Reshaping a nanobody against the endoribonuclease YoeB

The starting design is a 125-residue nanobody (VHH) with no reliably predicted position on its target, the bacterial endoribonuclease YoeB. Every structure and outcome described here is computed, and none rests on a binding measurement.

Target sequence: MNWNLVYTKQAQKDAKKLAASNLKDKAQSLLDIIQINPFQNPPPYEKLVGDLERAYSRRINIQHRLVYEVIESENTAKILRMWTHYE

Starting nanobody sequence: QVQLVESGGGLVQAGGSLRLACIASGRTSGINASAWFRQAPGKEREFVAAILWSDGATYYGESVKGRFTISRDNAKNTVYLQMNRLKPEDTAVYFCAALVPLRTVNPLENHQLFWGQGTQVTVSS

This is the structural model for those sequences.
């Protein structure tokens, strides 16, 4: 089953910062994995709680995380952030 | 366009081995990842294995980890799935998939997943 990736406006801004950085390849590999299987483990992910109940986080490096929602009814992964530490 | 053709399927007894191949043709430059999926009758399509073309990293579904190995040969157009210690529950149509960037992508992606037609694997008890 293939997954569609969609990006918030903030995630598009984050993607531009990543493309100009040494983290581009790692971020691209995680996005590729998410598009193939958003629940693939490894690499590990964390399910977020609270306001972001359908959201998941994968580590880009020690400081930055890729945060996305999974909308199973639409086979869609919505990328929320890619350039911030989120707890 | 990218075209994918699977081969190597067939009938095998439990405990046996098979090697599937996926040959890509057409616009194969820019394939970012290759993967295998399978679908048994009455079930949803299940992820089996993936390999990233950039660094060769491999990923496996939990049900096949330790038994199946995905690889890519030095000619960049063929991806293999070595299936060992096969079980009847591995019976399915196996599909090759390739993740290919769309031309209009702004910096980090919009890829499309292309699919082969599938090859039948049947494991008898």
């Amino acid at each position: 089953m293939n997954w569609n990736l969609v990006y918030t406006k903030q995630a598009q801004k984050d993607a531009k910062k990543l493309a100009a950085s040494n983290l581009k390849d790692k971020a691209q590999s995680l996005l590729d994995i998410i598009q193939i299987n958003p629940f693939q483990n490894p690499p590990p992910y964390e399910k977020l709680v609270g306001d972001l109940e359908r959201a998941y986080s994968r580590r880009i490096n020690i400081q930055h995380r890729l945060v996305y929602e999974v909308i199973e009814s639409e086979n869609t992964a919505k990328i929320l952030r890619m350039w911030t530490h989120y707890e | 366009q990218v075209q994918l053709v699977e081969s190597g399927g067939g009938l095998v007894q439990a405990g046996g081995s098979l090697r599937l191949a996926c040959i890509a043709s057409g616009r194969t430059s820019g394939i970012n990842a290759s993967a295998w999926f399978r679908q048994a009758p009455g079930k949803e399509r299940e992820f089996v294995a993936a390999i990233l073309w950039s660094d060769g990293a491999t990923y496996y579904g939990e049900s096949v980890k330790g038994r199946f190995t995905i690889s890519r040969d030095n000619a960049k157009n063929t991806v293999y799935l070595q299936m060992n210690r096969l079980k009847p529950e591995d019976t399915a149509v196996y599909f090759c998939a390739a993740l290919v960037p769309l031309r209009t992508v702004n910096p980090l992606e919009n890829h499309q997943l292309f699919w082969g037609q599938g090859t039948q694997v049947t494991v008898s008890s």

Residues are numbered sequentially along each chain, without an antibody numbering scheme. Each variant is made from the best design so far, called the working design, and is compared with it.

1. What does P107I do in the binder's CDR3 loop? With the starting pose unsettled, Pro107 has no known partner. The variant ranks about level with the starting design and is not kept. Ile107 forms no lasting contact with the target, so the larger nonpolar side chain seems to add little here.

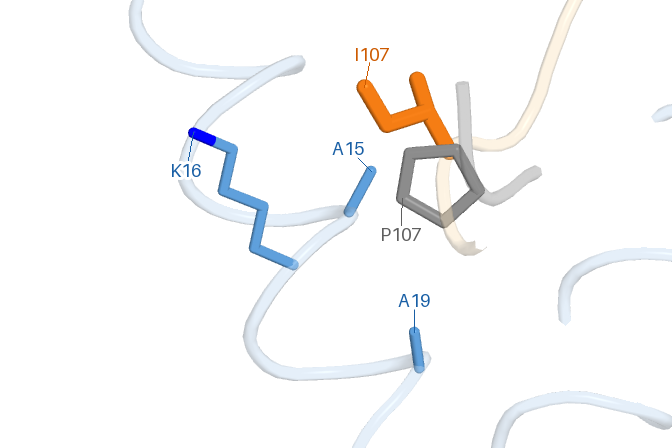
P107I beside target Ala15, Lys16 and Ala19, with the old side chain gray, the new one orange and the target's residues blue. Only one of the repeated predictions is pictured each time, with dashes for its possible hydrogen bonds; the text counts only contacts that most of the models share.

2. How do Y59H in CDR2 and P107E and H111L in CDR3 fare together? None of the original residues has a dependable contact. The combination ranks lower and is dropped. It too lacks a settled pose, so contacts cannot explain the decline, and no single substitution can be blamed.

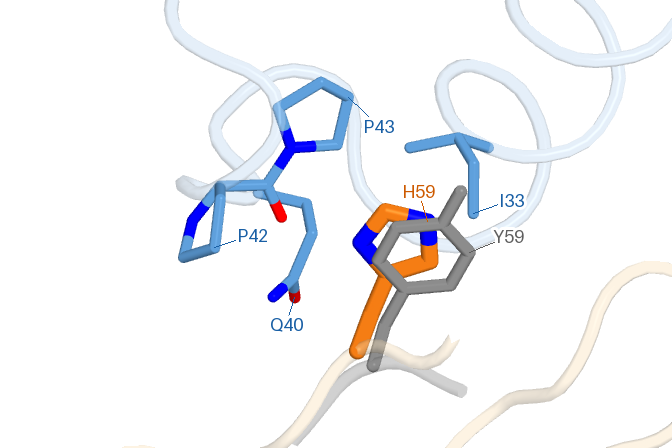
Y59H with target Ile33, Gln40, Pro42 and Pro43.

3. What happens with Y59N alone? This exchanges the binder's aromatic Tyr59, whose partners are still undefined, for a small polar amide. The variant underperforms in silico and is set aside. The ring may offer useful packing surface, but without a trustworthy pose that is only a guess.

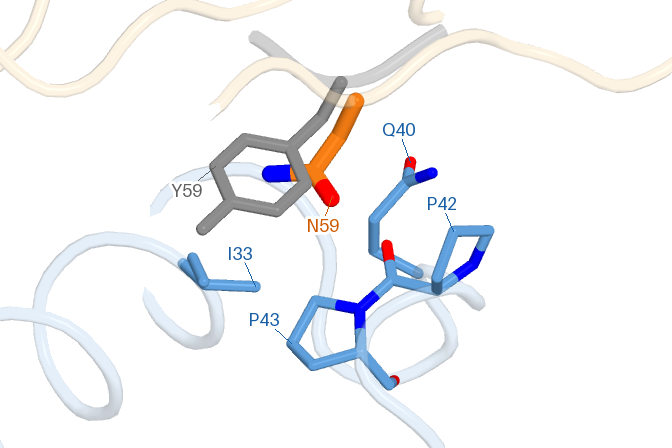
Y59N near target Ile33, Gln40, Pro42 and Pro43.

4. Does reversing a CDR3 charge with E109K matter? The binder's Glu109 has no established contact. The ranking is essentially unchanged, and the starting design stays in place. The pose remains uncertain with lysine, which suggests that this charge alone is not what keeps the nanobody from settling.

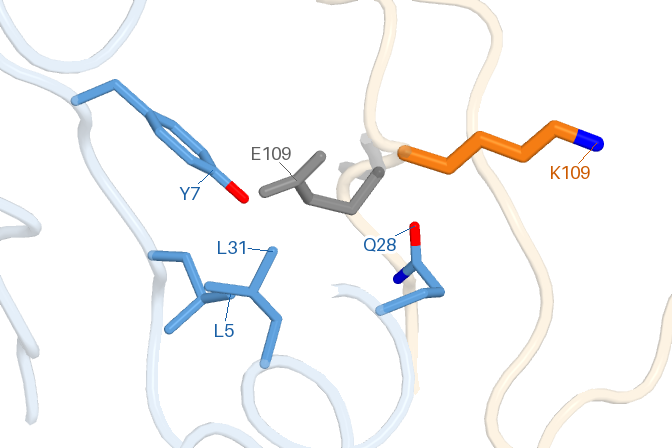
E109K with target Leu5, Tyr7, Gln28 and Leu31.

5. What follows when H111A trims a CDR3 ring to a methyl group? The binder's His111 has no identifiable partner. Predicted affinity increases greatly, and this variant becomes the working design. The nanobody now takes a defined pose, with the backbone of Ala111 hydrogen-bonded to Gln35 in a target helix. Since the contact comes from the main chain, the likely benefit is that a small side chain lets the loop approach closely.

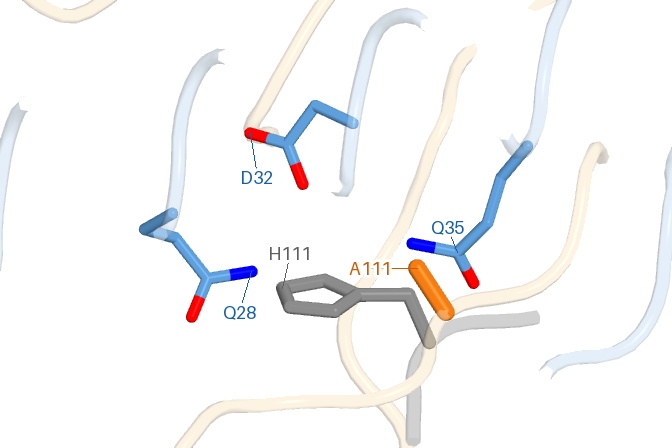
H111A beside target Gln28, Asp32 and Gln35.

6. How does the design respond to L108S? The binder's Leu108, in CDR3, rests against target Ala15, Lys24, Leu31 and Met82. The variant ranks far lower, so leucine stays. With serine, the pose is no longer reliable. Leu108 probably anchors the loop in a largely nonpolar patch that a short, polar side chain cannot fill.

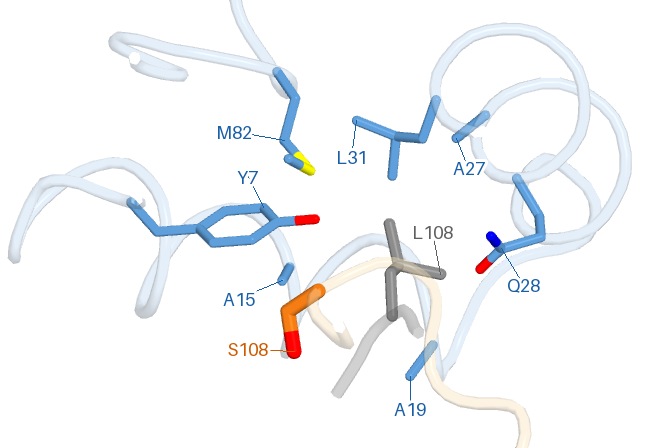
L108S among target residues including Ala15, Ala19, Leu31 and Met82.

7. What is the effect of A111G, which removes the remaining methyl group? The binder's Ala111 meets target Gln35 through its backbone hydrogen bond. The two designs rank about equally, and alanine is retained. Gly111 keeps that bond, while binder Phe47, Leu99 and Asn110 gain contacts with target Asn37, Gln35 and Tyr7, respectively. These bring no clear advantage, and the methyl group itself appears dispensable.

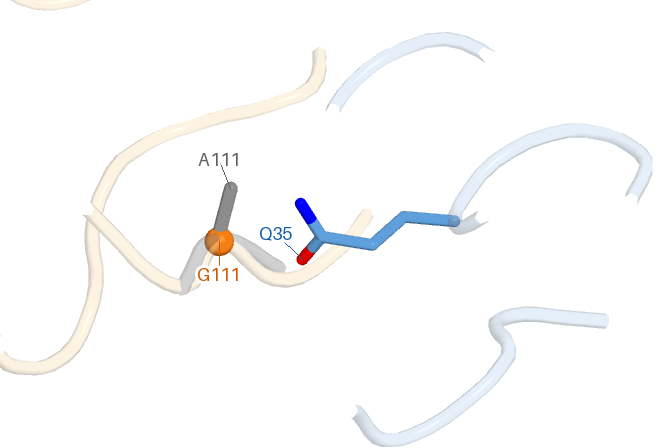
A111G next to target Gln35.

8. What does L113N do near the end of CDR3? The binder's Leu113 lies against target Asn2, close to the N-terminus. Predicted affinity decreases sharply, and the substitution is discarded. Asn113 only grazes target Asn2 and Trp3. Binder Phe37 moves from target Ile36 to Met1, and binder Pro107 loses target Ala15, although binder Leu99 and Leu108 pick up target Gln35 and Leu18. A polar amide seems a poor replacement for leucine's packing, with effects that spread across the interface.

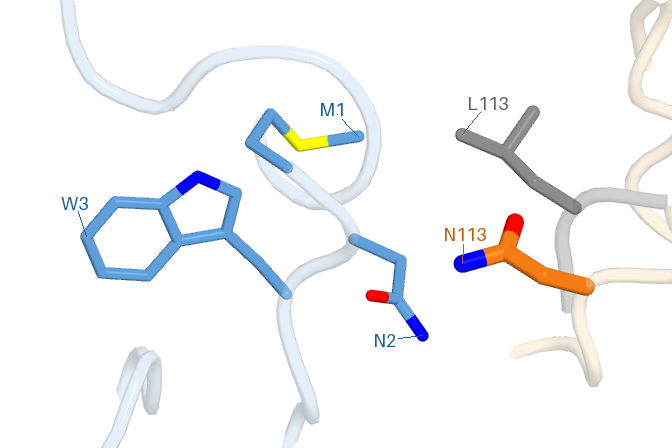
L113N with target Met1, Asn2 and Trp3.

9. How does an aromatic ring fare at the same position, in L113Y? Again the residue replaced is the binder's Leu113, in contact with target Asn2. This variant ranks much lower and is not carried forward. No dependable pose emerges. Tyrosine may be too bulky or too rigid; taken with asparagine, it suggests that both shape and nonpolar character matter here.

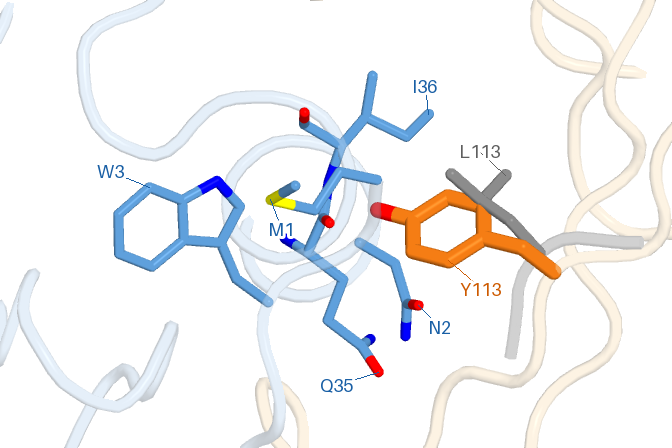
L113Y laid onto the earlier design's pose, with target Met1, Asn2, Trp3, Gln35 and Ile36.

10. What comes of combining P107Q, L108V and L113V in CDR3? Binder Pro107 touches target Ala15 and Lys16, Leu108 sits in the patch around target Leu31 and Met82, and Leu113 meets target Asn2. The combination underperforms badly in silico, leaving the working design as it is. The pose becomes uncertain. Shortening both leucines plausibly weakens their packing, but their effects cannot be separated from each other or from the glutamine's.

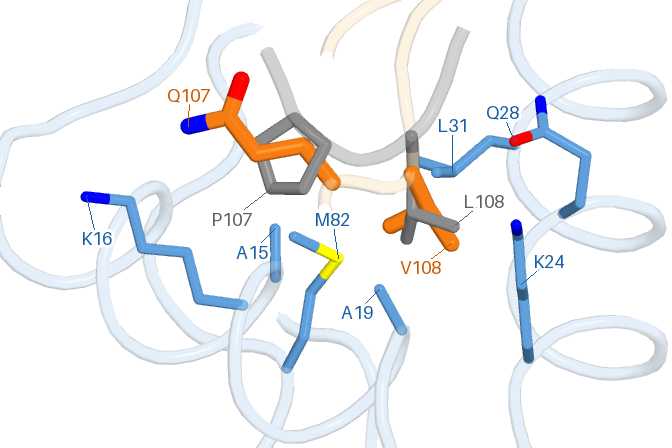
L108V and P107Q with target residues including Ala15, Lys16, Leu31 and Met82.

11. What about a long, charged side chain, as in L108R? It replaces the binder leucine that contacts target Ala15, Lys24, Leu31 and Met82. The change is expected to hurt greatly and is rejected. As with serine, the nanobody has no settled position. Burying a charge among mostly nonpolar residues is probably costly, so length alone does not stand in for leucine.

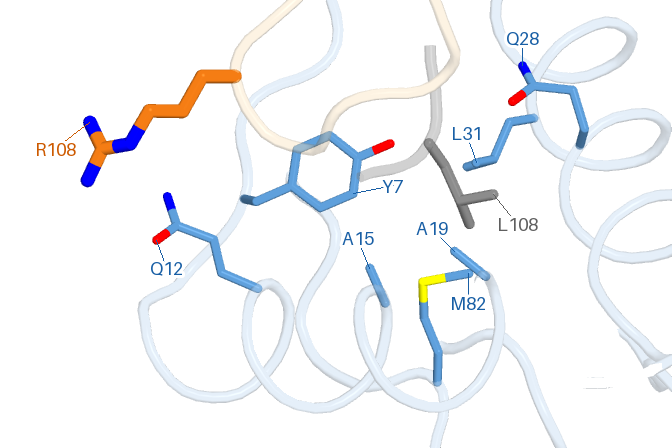
L108R laid onto the earlier design's pose, with target residues including Tyr7, Ala15, Leu31 and Met82.

12. What does A33V do in CDR1? The binder's Ala33 just brushes target Ile36. The variant ranks far below the working design, and alanine stays. Val33 presses on target Ser29 and Asp32, and the pose shifts. Binder Asn32 gains a hydrogen bond to target Ser29, binder Ser54 meets target Asp25, and binder Asp55 forms a salt bridge with target Lys26. However, binder Asn32, Phe47 and Tyr59 lose their packing on target Asp32, Ile36 and Ile33, respectively. The branched side chain seems to push the nanobody off a better seat, and the new contacts do not compensate.

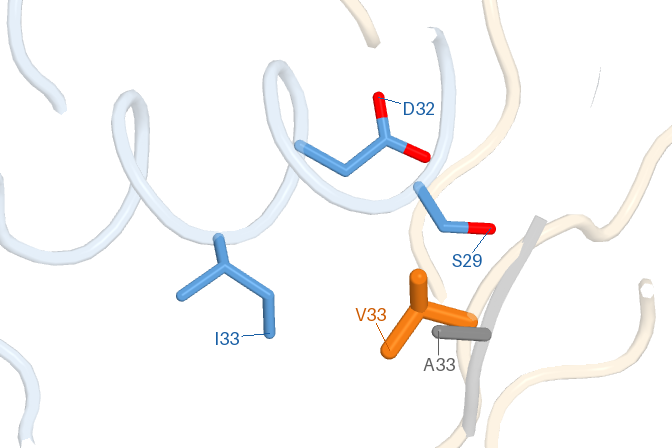
A33V with target Ser29, Asp32 and Ile33, the old binder laid onto the new pose.

13. How does N32R fare, one position earlier in CDR1? The binder's Asn32 lies against the target's Asp32 and hydrogen-bonds to it. The variant ranks higher and becomes the working design. Arg32 forms a salt bridge with that aspartate and also reaches target Gln28. Binder Phe47 and Leu99 gain contacts with target Asn37 and Gln35, while binder Asn110 loses its hold on target Leu5. Pairing a positive side chain with the acidic residue is the likeliest source of the gain.

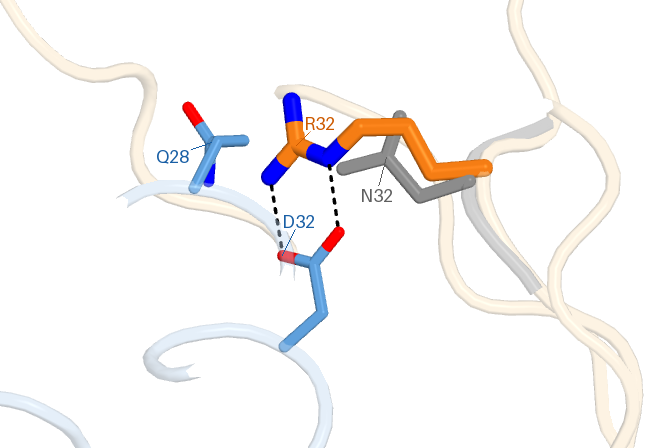
N32R beside target Gln28 and Asp32.

14. What happens when P107G, E109L and Q112R enter CDR3 together? Binder Pro107 rests on target Ala15 and Lys16, Glu109 makes a backbone hydrogen bond to target Gln28, and Gln112 skims target Gln35. This variant outperforms the working design in silico by a wide margin and replaces it. Leu109 keeps the backbone bond and adds packing against Gln28. Gly107 only grazes target Ala19 and Lys24, as Arg112 does target Asn2 and Asn4. Elsewhere, binder Phe47, Leu52 and Val105 gain target Gln40, Ile33 and Tyr7, while binder Arg32, Leu99 and Leu108 lose target Gln28, Gln35 and Lys24. Leucine's packing and glycine's flexibility may help the loop settle, but no substitution can be credited individually.

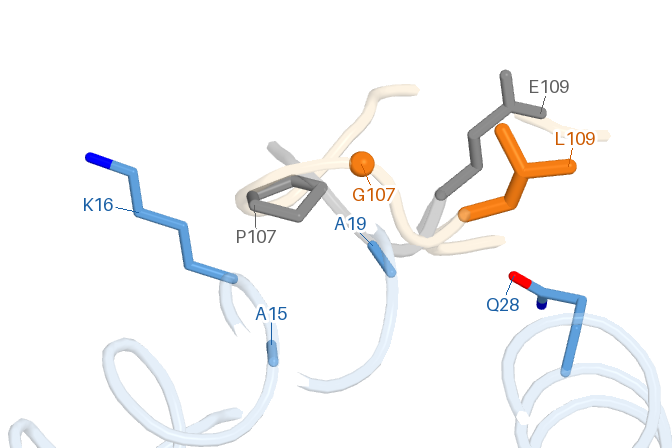
P107G and E109L with target Ala15, Lys16, Ala19 and Gln28.

15. What does removing a hydroxyl group with Y59F change? The binder's Tyr59 now lies across target Ile33 and the loop residues Gln40, Pro42 and Pro43. The ranking hardly moves, and tyrosine is kept. Phe59 holds these contacts apart from Pro42, suggesting that the aromatic ring does most of the work.

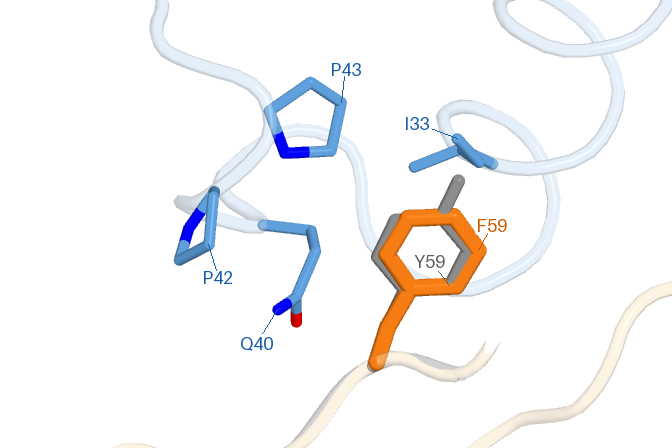
Y59F against target Ile33, Gln40, Pro42 and Pro43.

16. How does A111K affect the design? The binder's Ala111 contributes its backbone hydrogen bond to target Gln35. Predicted affinity decreases, so alanine remains. Lys111 preserves that bond, adds hydrogen bonding and packing with Gln35, and forms a salt bridge with target Asp32. Binder Leu99 also gains target Gln35. Along the loop, binder Leu108 replaces Val105 against target Tyr7, and binder Asn106 loses target Ala15 and trades its bond to the backbone of target Gln12 for another bond to that residue. The added contacts do not explain the decline; accommodating a long side chain may disturb the loop's fit.

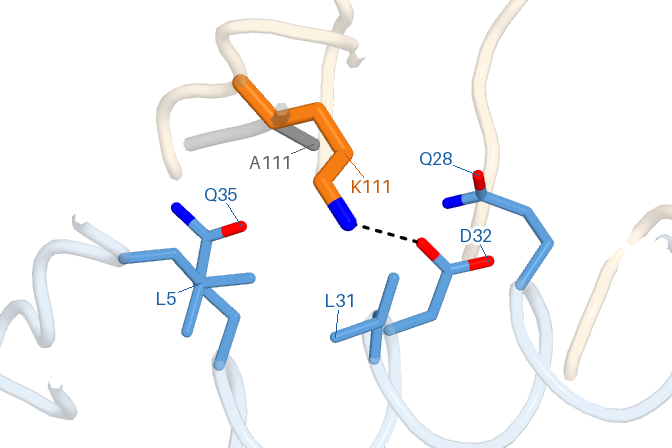
A111K with target residues including Gln28, Asp32 and Gln35.

17. What is the joint effect of A50F and Y59N in CDR2 and L113V in CDR3? Binder Ala50 touches target Ile36, and Tyr59 covers target Ile33, Gln40, Pro42 and Pro43. Leu113 now contacts target Ile36 and makes a backbone hydrogen bond to target Asn2. The variant ranks far lower and is dropped. Phe50 meets target Asp32 and Ile33 instead, Asn59 scarcely reaches target Ile33 and Pro43, and Val113 stays with Asn2 but loses Ile36. Binder Arg32 regains target Gln28, yet binder Phe47, Leu52 and Tyr60 lose contacts with target Ile36, Ile33 and Gln40, respectively. Disrupted packing around the target's isoleucines is a plausible cause, though the blame cannot be apportioned.

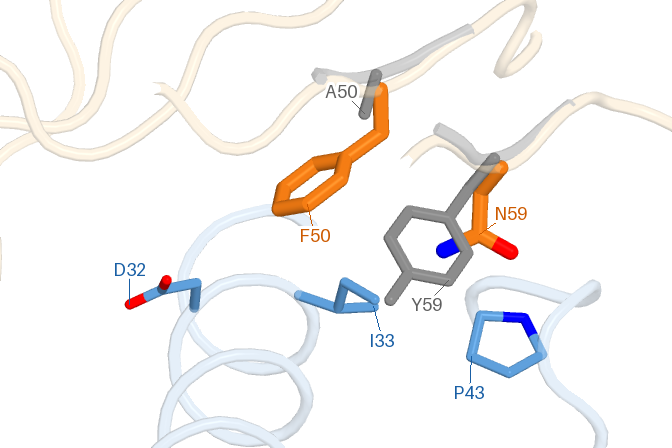
Y59N and A50F with target Asp32, Ile33 and Pro43, the old binder laid onto the new pose.

The best design overall is variant 14, carrying N32R, P107G, E109L, H111A and Q112R. It ranks far higher than the starting design, and its interface is predicted with confidence.

Final nanobody sequence: QVQLVESGGGLVQAGGSLRLACIASGRTSGIRASAWFRQAPGKEREFVAAILWSDGATYYGESVKGRFTISRDNAKNTVYLQMNRLKPEDTAVYFCAALVPLRTVNGLLNARLFWGQGTQVTVSS

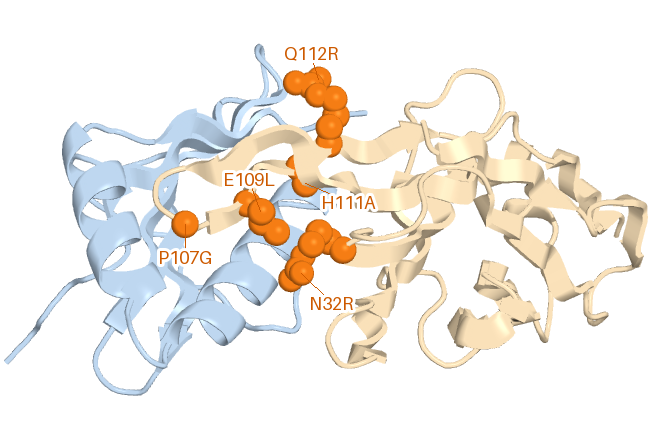
The whole final complex, with the target pale blue, the binder pale orange and the side chains that differ from the start shown as orange spheres.

The predictions favor a binder that covers the target's helices with well-fitted nonpolar side chains. Binder Leu108 occupies the patch formed by target Ala15, Ala19, Leu31 and Met82. Binder Phe37, Phe47, Ala50, Leu99 and Leu113 gather around target Ile36, while binder Leu52 and an aromatic ring at position 59, either tyrosine or phenylalanine, cover target Ile33.

Polar contacts complete the modelled fit. Arginine at binder position 32 suits the target's Asp32, and the backbones of binder residues 109, 111 and 113 bond to target Gln28, Gln35 and Asn2. Position 111 does best with alanine or glycine. Gly107, Leu109 and Arg112 in the binder are supported only as a set.

The predictions argue against serine or arginine at binder position 108, asparagine or tyrosine at 113, asparagine at 59, and extra bulk at 33 or 111. They also caution that an added salt bridge can come with a lower rank when the surrounding packing is disturbed.